# A nanobody against a Bosea DUF4326 protein

The surface covered by this nanobody was mostly helical, bordered by loops, with nonpolar side chains set among acidic and basic ones. It belonged to a DUF4326 domain-containing protein from Bosea. Nothing was tested at the bench: all structures and binding outcomes were computed.

Target sequence: MSAPIRLQLSRRKGFDLQAVSQATNGLDAINVARPSILGNPFIVGTHGTRAECVRLFLAICDGLVPLTLGDGVFEAARAYPYVVEAQTRRLKGKNLACWCTRPKPGEADLCHAAVLLGWVNNDDVETRRAALLPICEAVR

Starting nanobody: QVQLQESGGGLVQAGGSLRLSCAVSGITFSIYYFYWYRQAPGKQRELVAIILSPNTTEYADSAKGRFTISRDNTKNTVYLQMDNLKPEDTAVYYCNAYLFGENYWGQGTQVTVSS

Predicted complex (target, then binder):
């Protein structure tokens, strides 16, 4: 049985996320890119590099909210753990899609969608940590 | 075995400075979030400072402008620079490492600020 994976969205004519997802591994897909409520509230360039924005995203999933961010980002970051909890049933077992370029073989996927995959598909702290460790190391 | 060892505490006059160090071993230092907490006698342990990423730090209101948290990934060490110390800063200061629900604590270092 196929494990959920991270898919890349495309603006190319004819792109159909569900068709691509089904062809890839037979699973349904969910788009988690902004402006979805599941989007990464930390913006590359504004809040840091891609690695920094993913590191901050890991922190807010874990309930660690930066207090010094602007009002809009702070409120989204503060609410995010509750949003993920409310959405877990819908996200679990689904491919998750975002605009981020897929990583090269052997490289960690620096995308909030990859963080969400590890988070929602692993209920146990130990397995969750193991699934997310490659990303944690890459965004140190 | 994960170990966090605080040092740098001591007795200092009001207005003085101290630099606390937290030497960390047994974990992959660079991926953890680090905190400084303090606990005065008869009071609850309170947050002093957080370092979430190389560029993101947070401070309790009581520490803002006076304290600076930093980290050195080459020495596996977290620091708390404390300036303009006041008698109310007297406490045992604890280093804490956190990642995905796992906490590691140091044994603490005493800071005493005299009038």
């Amino acid at each position: 049985m196929s494990a959920p994976i991270r898919l890349q969205l495309s603006r190319r004519k004819g792109f159909d996320l569900q068709a691509v997802s089904q062809a890839t591994n037979g699973l349904d897909a969910i788009n988690v890119a902004r402006p979805s409520i599941l989007g990464n509230p930390f913006i590359v360039g504004t809040h840091g590099t891609r690695a920094e924005c993913v590191r901050l995203f890991l922190a807010i999933c874990d309930g660690l909210v930066p207090l010094t961010l602007g009002d809009g980002v702070f409120e989204a970051a503060r609410a995010y753990p509750y949003v993920v909890e409310a959405q877990t049933r819908r996200l679990k077992g689904k491919n998750l899609a975002c605009w981020c370029t897929r990583p090269k073989p052997g490289e960690a996927d620096l995308c909030h969608a990859a963080v969400l995959l590890g988070w929602v598909n692993n209920d146990d702290v130990e397995t969750r940590r193991a699934a997310l460790l490659p990303i944690c190391e890459a965004v140190r | 075995q994960v170990q966090l060892q605080e040092s740098g505490g001591g007795l200092v006059q009001a207005g003085g400075s101290l630099r606390l160090s937290c030497a960390v071993s047994g974990i992959t230092f660079s991926i953890y979030y680090f905190y400084w907490y303090r606990q005065a006698p008869g009071k609850q342990r309170e947050l002093v400072a957080i370092i979430l990423s190389p560029n993101t730090t947070e401070y309790a209101d009581s520490a803002k402008g006076r304290f600076t948290i930093s980290r050195d990934n080459t020495k596996n060490t977290v620091y708390l620079q404390m300036d303009n110390l006041k008698p109310e800063d007297t406490a045992v200061y604890y280093c804490n490492a956190y990642l995905f629900g796992e906490n590691y604590w140091g044994q603490g270092t005493q800071v005493t600020v005299s009038s």

Residues are numbered sequentially along each chain, without an antibody numbering scheme. At the outset, the binder's CDR1 lay against target Arg55 and Cys136, CDR2 ran from target Glu52 to the loop around Pro66, and CDR3 reached target Asp62, Trp119 and Arg129. Every replacement was made in the binder, and each variant was compared with the parent, the best design up to that point.

## 1. Glu102→Gln

The Glu102→Gln variant was predicted to bind about as well as the parent. In CDR3, Glu102 had formed a salt bridge with target Arg129. Glutamine, similar in shape but neutral, lost the bridge while still resting against the arginine. The charge pair apparently added little, perhaps because water competed for it. Glu102 stayed.

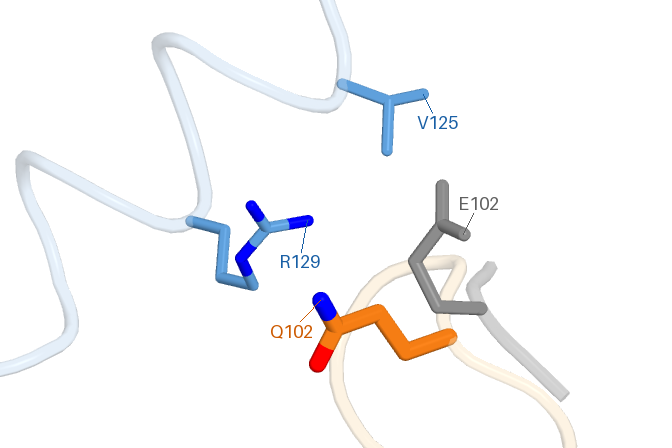
Glu102→Gln beside target Val125 and Arg129, with the old side chain gray, the new one orange and target residues blue. Here and below, any dashes link polar atoms that lie close in one sampled model; the text goes by what most predictions agree on, which may be fewer bonds.

## 2. Tyr98→Phe

The computed consequence of Tyr98→Phe was preserved binding. Removing the hydroxyl from this CDR3 residue cost a hydrogen bond to target Asp62, but the ring stayed against Asp62 and Leu64. Among other small shifts, the backbone of binder Gly101 picked up a bond to Asp62, which may have compensated. The parent was retained.

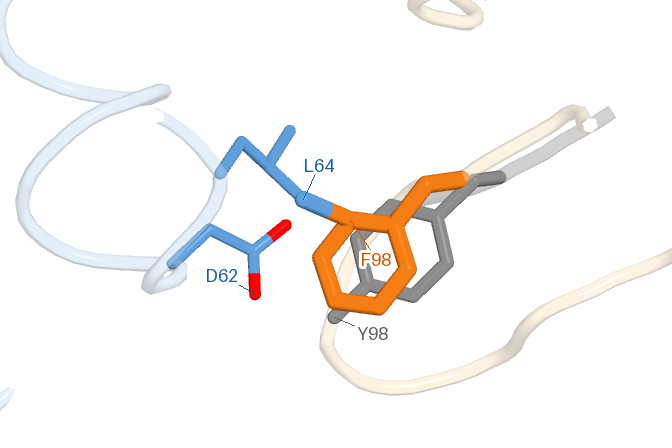
Tyr98→Phe with target Asp62 and Leu64.

## 3. Ile31→Glu

The interaction made by the Ile31→Glu variant was predicted to lose strength against the parent. Ile31, in CDR1, had leaned on target Cys136 and Glu137, and the variant could not be placed reliably. Trading a nonpolar contact for a negative charge beside the target's glutamate was a plausible cause. Ile31 was kept.

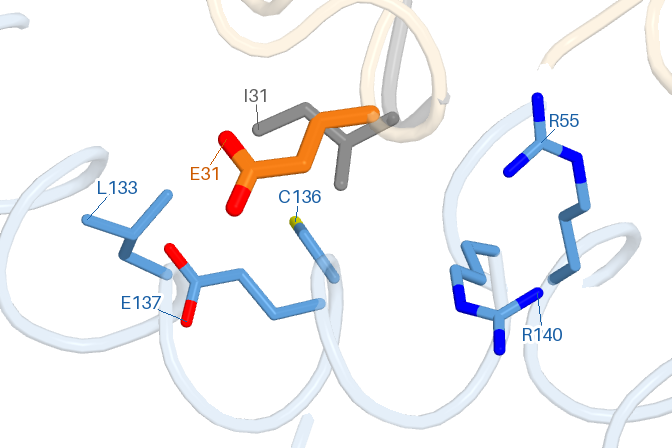
Ile31→Glu laid onto the parent's pose, near target Cys136, Glu137 and Arg140.

## 4. Ser53→Gln + Glu58→Pro + Phe100→Tyr

With Ser53→Gln + Glu58→Pro + Phe100→Tyr, the binder was expected to rank below the parent. In CDR2, Ser53 had hydrogen-bonded to target Glu52, and Glu58 to the backbone of target Leu67 and Thr68. Phe100, in CDR3, had occupied a largely nonpolar pocket lined by target Leu58, Trp119, Leu132 and Cys136.

No dependable binding geometry emerged. Proline could have distorted its strand, or the new hydroxyl could have crowded the pocket, but the effects could not be separated. All three replacements were dropped.

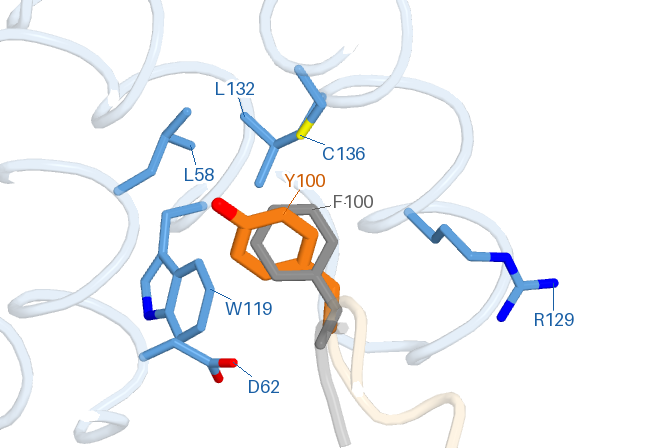
Phe100→Tyr among target Leu58, Asp62, Trp119, Arg129, Leu132 and Cys136.

## 5. Thr28→Asp

Our model estimated that Thr28→Asp boosted binding. Thr28, in CDR1, had made no lasting contact, whereas aspartate formed a salt bridge with target Arg140. The new pairing seemed to outweigh both the nearby negative charge of target Glu137 and the loss of a hydrogen bond from binder Tyr33 to the backbone of target Ala59. This variant became the parent.

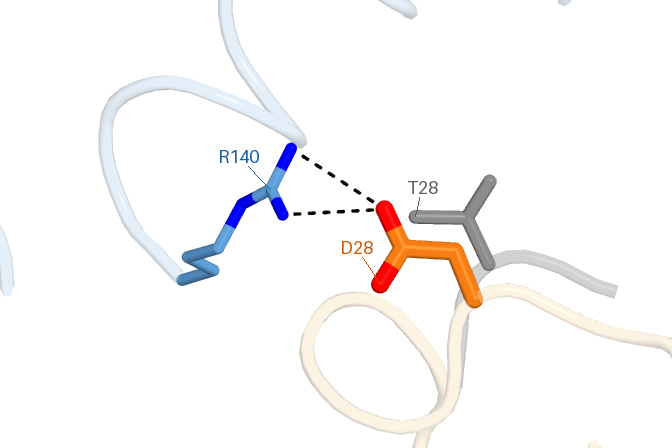
Thr28→Asp beside target Arg140.

## 6. Leu52→Phe

Leu52→Phe against the parent was a tie in predicted binding. This CDR2 residue kept its backbone hydrogen bond to target Arg55 and its contact with Ala59, while exchanging target Leu56 for Pro66. The larger hydrophobic side chain seemed to move the contact around without improving it. Leu52 remained.

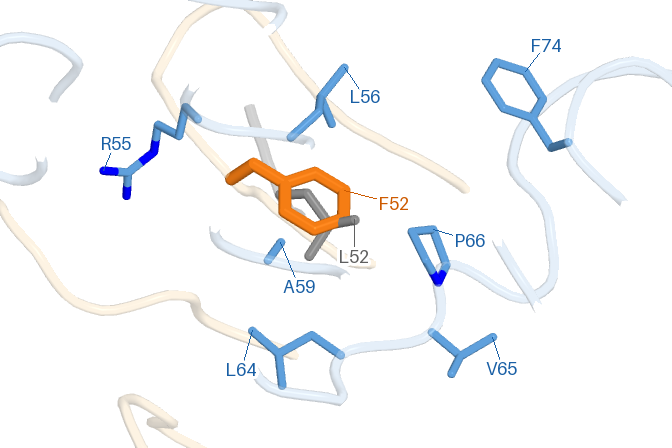
Leu52→Phe near target Arg55, Leu56, Ala59 and Pro66.

## 7. Tyr32→Arg + Tyr33→Val + Leu52→Tyr

The Tyr32→Arg + Tyr33→Val + Leu52→Tyr variant was predicted to bind far worse. All three original residues had hydrogen-bonded with target Arg55, Tyr32 and Leu52 through their backbones. Tyr32 had also bonded to target Arg129, and the Tyr33 ring had covered target Ala59 and Leu64.

The variant's position on the target was uncertain. An arginine near the target's arginines may have been repelled, and valine could hardly fill the space of a tyrosine, though neither effect was isolated. The parent stood.

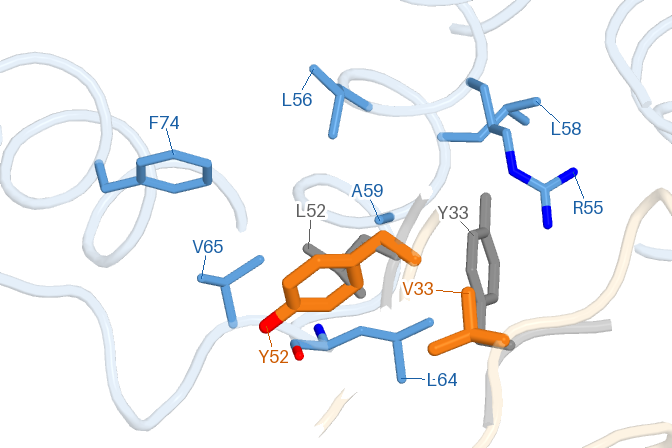
Leu52→Tyr and Tyr33→Val laid onto the parent's pose, near target Arg55, Leu56, Ala59 and Leu64.

## 8. Asn55→Tyr

For Asn55→Tyr, the predicted consequence was unchanged binding. Asn55, in CDR2, had hydrogen-bonded to target Glu52, and tyrosine simply lay against that residue. Binder Ser53 and Thr56 took over the bonding, suggesting that the loop could satisfy the glutamate in several ways. The replacement was not adopted.

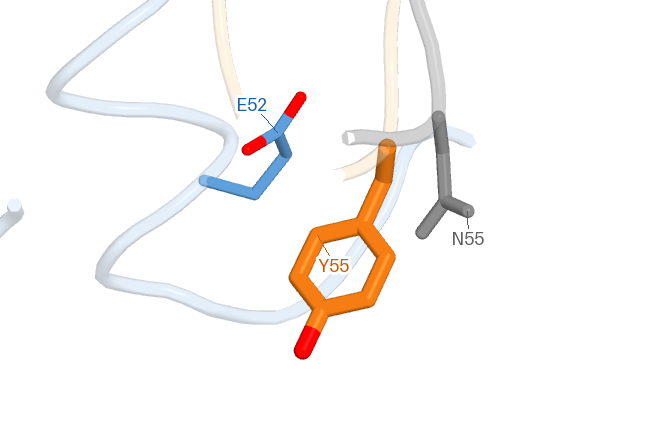
Asn55→Tyr beside target Glu52.

## 9. Ser53→Ile

In the modelled interaction, Ser53→Ile kept the strength of the parent. Serine had only grazed target Arg55 and Leu56 in this parent, while isoleucine settled against both and against Glu52. However, the backbone bonds from binder Tyr32 and Leu52 to Arg55 gave way to bonds from Ile31 and Tyr33. That rearrangement may have offset the added contact. Ser53 stayed.

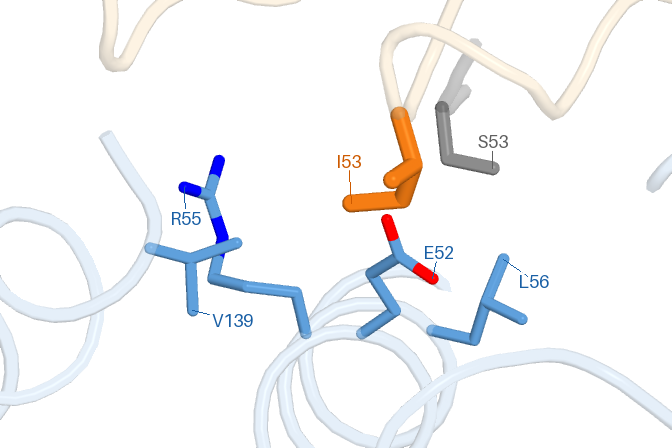
Ser53→Ile with target Glu52, Arg55 and Leu56.

## 10. Thr56→Ile

With Thr56→Ile, the binder was predicted to rank alongside the parent. The CDR2 threonine had touched target Leu56 and Phe74, and isoleucine retained only Leu56. Although these neighbors were nonpolar, a more hydrophobic side chain did not appear to fit them better. The parent was kept.

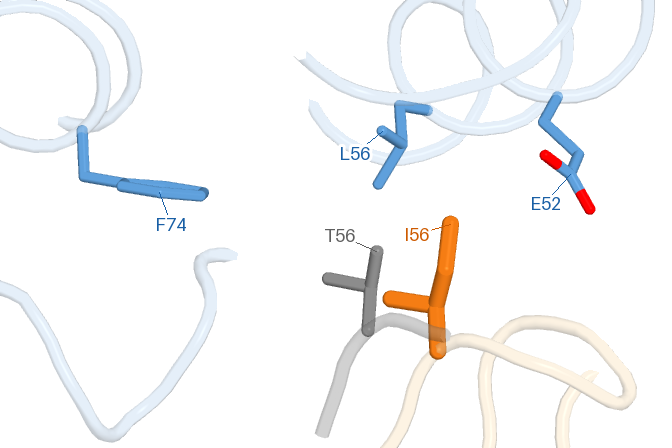
Thr56→Ile near target Glu52, Leu56 and Phe74.

## 11. Tyr32→Val + Tyr33→Arg + Glu102→Asp

Our model estimated that Tyr32→Val + Tyr33→Arg + Glu102→Asp greatly diminished binding, and it gave no trustworthy arrangement of the complex. The replacements removed the CDR1 tyrosines that had engaged target Arg55, Ala59, Leu64 and Arg129, and shortened the acid paired with Arg129.

Since position 102 had tolerated losing its charge, the tyrosines were the likelier explanation. This remained an inference, as neither was ever replaced alone. The variant was discarded.

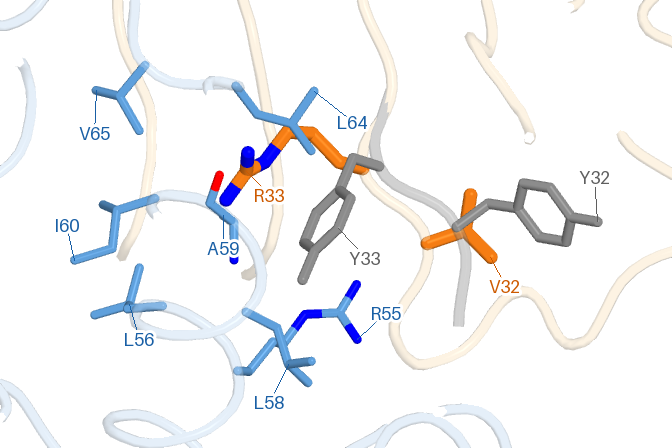
Tyr33→Arg and Tyr32→Val laid onto the parent's pose, near target Arg55, Ala59 and Leu64.

## 12. Glu58→Arg

Comparing Glu58→Arg with the parent gave a large predicted advantage to the variant. In the parent, this CDR2 glutamate had rested on target Leu69. Arginine kept that contact, extended to target Phe74 and formed a salt bridge with target Asp71, while binder Leu52 lost touch with target Ala59.

Arginine probably suited this loop because its long side chain could lie along nonpolar residues and still deliver a positive charge to the aspartate. The variant became the parent, carrying Asp28 and Arg58.

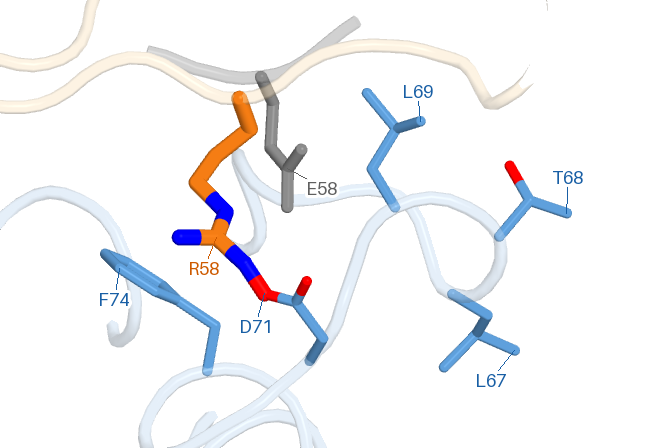
Glu58→Arg beside target Leu69, Asp71 and Phe74.

## 13. Ile31→Arg + Tyr35→Pro + Leu52→Phe

The Ile31→Arg + Tyr35→Pro + Leu52→Phe variant was expected to bind far worse. Ile31 had contacted target Cys136, Glu137 and Arg140. Tyr35, at the end of CDR1, had hydrogen-bonded to the backbone of target Leu64, and Leu52 had lain against target Leu56 and Phe74.

The variant could not be positioned with confidence. Phe52 had been tolerated in an earlier parent, so suspicion fell on the charge at position 31 and on proline, which removed a hydroxyl and could have disrupted a strand. None was carried forward.

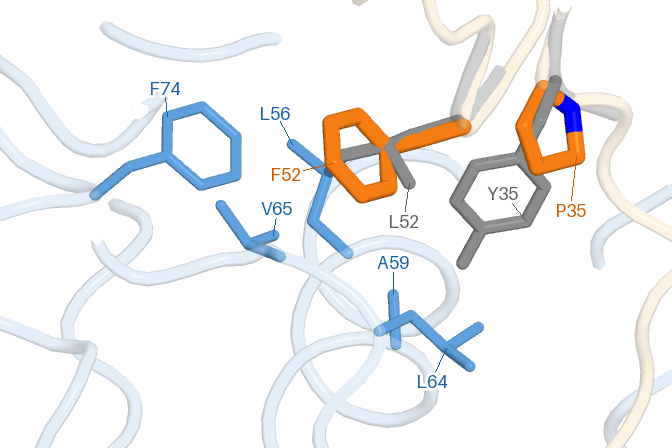
Leu52→Phe and Tyr35→Pro laid onto the parent's pose, near target Leu56, Leu64 and Phe74.

## 14. Gly101→Tyr

The computed result of Gly101→Tyr was preserved binding. Glycine, in CDR3, had scarcely reached target Val125, and the tyrosine ring made fuller contact with it. Elsewhere, binder Tyr32 gained a hydrogen bond to target Arg129, while Ile31 lost contact with target Arg140. These changes apparently balanced, and the parent was retained.

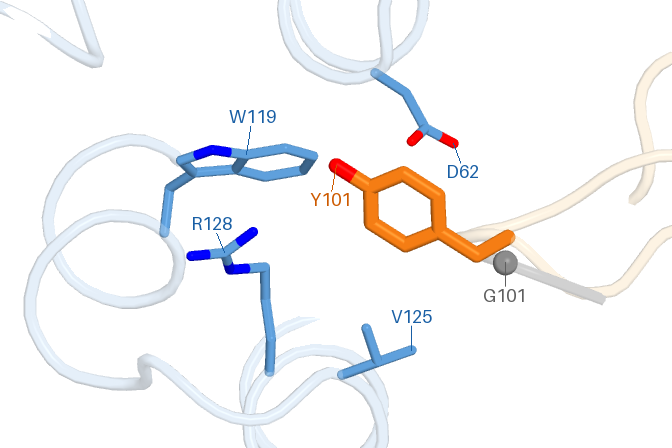
Gly101→Tyr near target Asp62, Trp119, Val125 and Arg128.

## 15. Ser53→Thr + Tyr98→Arg + Gly101→Tyr

The interaction made by the Ser53→Thr + Tyr98→Arg + Gly101→Tyr variant was predicted to gain greatly in strength over the parent. Thr53 sat against target Arg55 and Leu56, which serine had only brushed. Arg98 kept the tyrosine's contact with target Leu64 but lost that with Asp62. Tyr101 spread across target Val125, Glu126 and Arg129. Binder Tyr32 also bonded to Arg129 and Tyr35 reached target Pro66, while Phe100 lost contact with target Leu58.

Tyr101 alone had changed little, so its broader contact may have depended on the other replacements. Arg98 could have been attracted to Asp62, but no salt bridge appeared, and the contacts did not fully explain the gain. All three replacements entered the new parent.

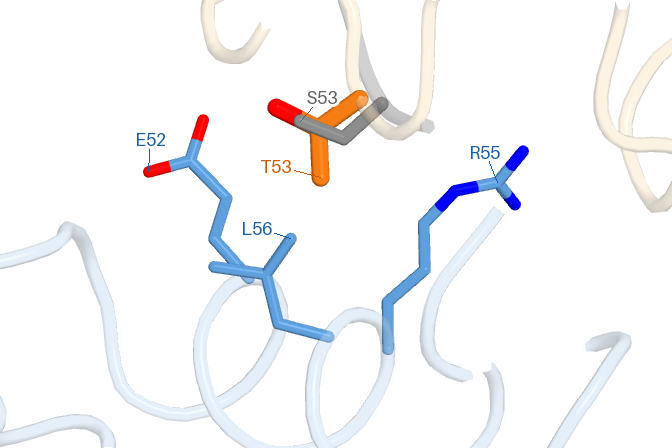
Ser53→Thr with target Glu52, Arg55 and Leu56.

## 16. Thr53→Ser

With Thr53→Ser, the binder was expected to rank level with the parent. Removing the methyl group lost the contact with target Leu56 and left only a glancing one with Arg55. Threonine therefore seemed unnecessary for the preceding gain, which pointed to Arg98, alone or together with Tyr101. The parent kept Thr53.

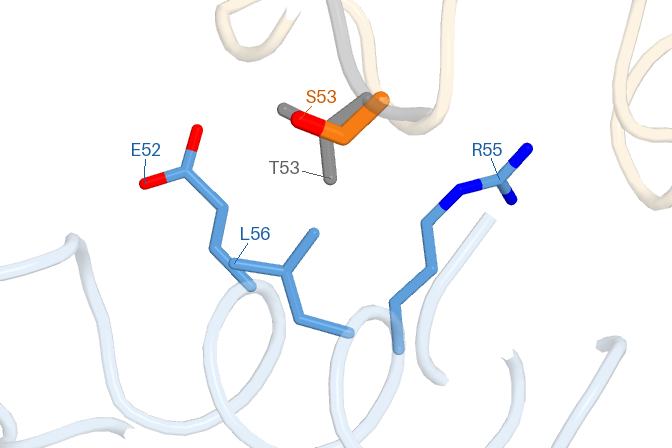
Thr53→Ser with target Glu52, Arg55 and Leu56.

## 17. Tyr59→Leu

Our model estimated that Tyr59→Leu did not change binding. Both side chains at this CDR2 position only skimmed target Leu69, so there was probably little to gain or lose. Tyr59 stayed.

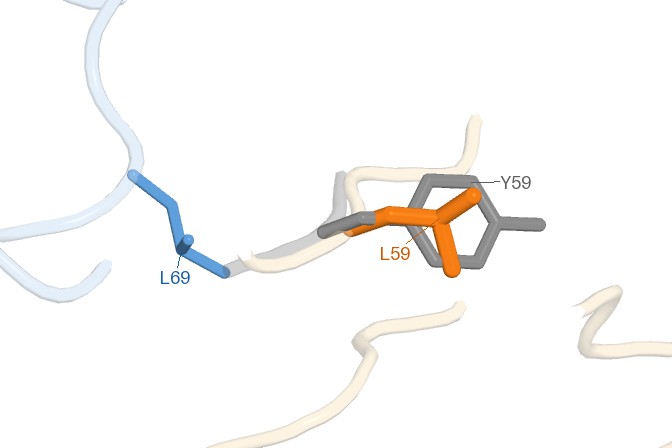
Tyr59→Leu near target Leu69.

## The resulting design

The best design was variant 15, which differed from the start by Thr28→Asp + Ser53→Thr + Glu58→Arg + Tyr98→Arg + Gly101→Tyr. It was predicted to bind far better than the starting nanobody, and its interface was modelled with confidence.

Final nanobody: QVQLQESGGGLVQAGGSLRLSCAVSGIDFSIYYFYWYRQAPGKQRELVAIILTPNTTRYADSAKGRFTISRDNTKNTVYLQMDNLKPEDTAVYYCNARLFYENYWGQGTQVTVSS

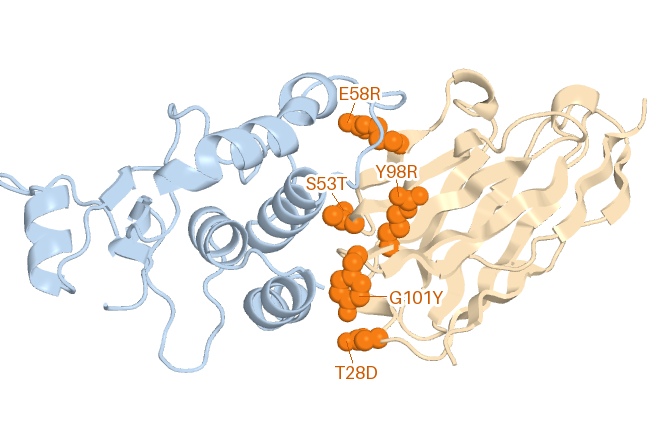
The final complex, with the target pale blue, the binder pale orange and the side chains that differ from the start as orange spheres.

## What the predictions favored on this target

The predictions favored a nonpolar and aromatic center with complementary charges at its edges. The clearest preferences were an arginine at binder position 58, reaching target Asp71 across Leu69 and Phe74, and an aspartate at 28, facing target Arg140. In CDR3, Arg98 with Tyr101 was favored as a pair, although Arg98 was never examined alone.

The center rested on binder Ile31 against target Cys136, Tyr32 and Tyr33 around target Arg55, Tyr35 at the backbone of target Leu64, and Phe100 beside target Trp119 and Leu132. Binder position 52 accepted either leucine or phenylalanine. Positions 53, 55, 56, 59 and 102 tolerated the single replacements tried, without predicted benefit.

The clearest thing to avoid was glutamate at binder position 31. Arginine at 31, loss of the tyrosines at 32 and 33, proline at 35 or 58, and tyrosine at 52 or 100 also warranted caution, but each appeared only in combinations, so their individual costs remained unknown.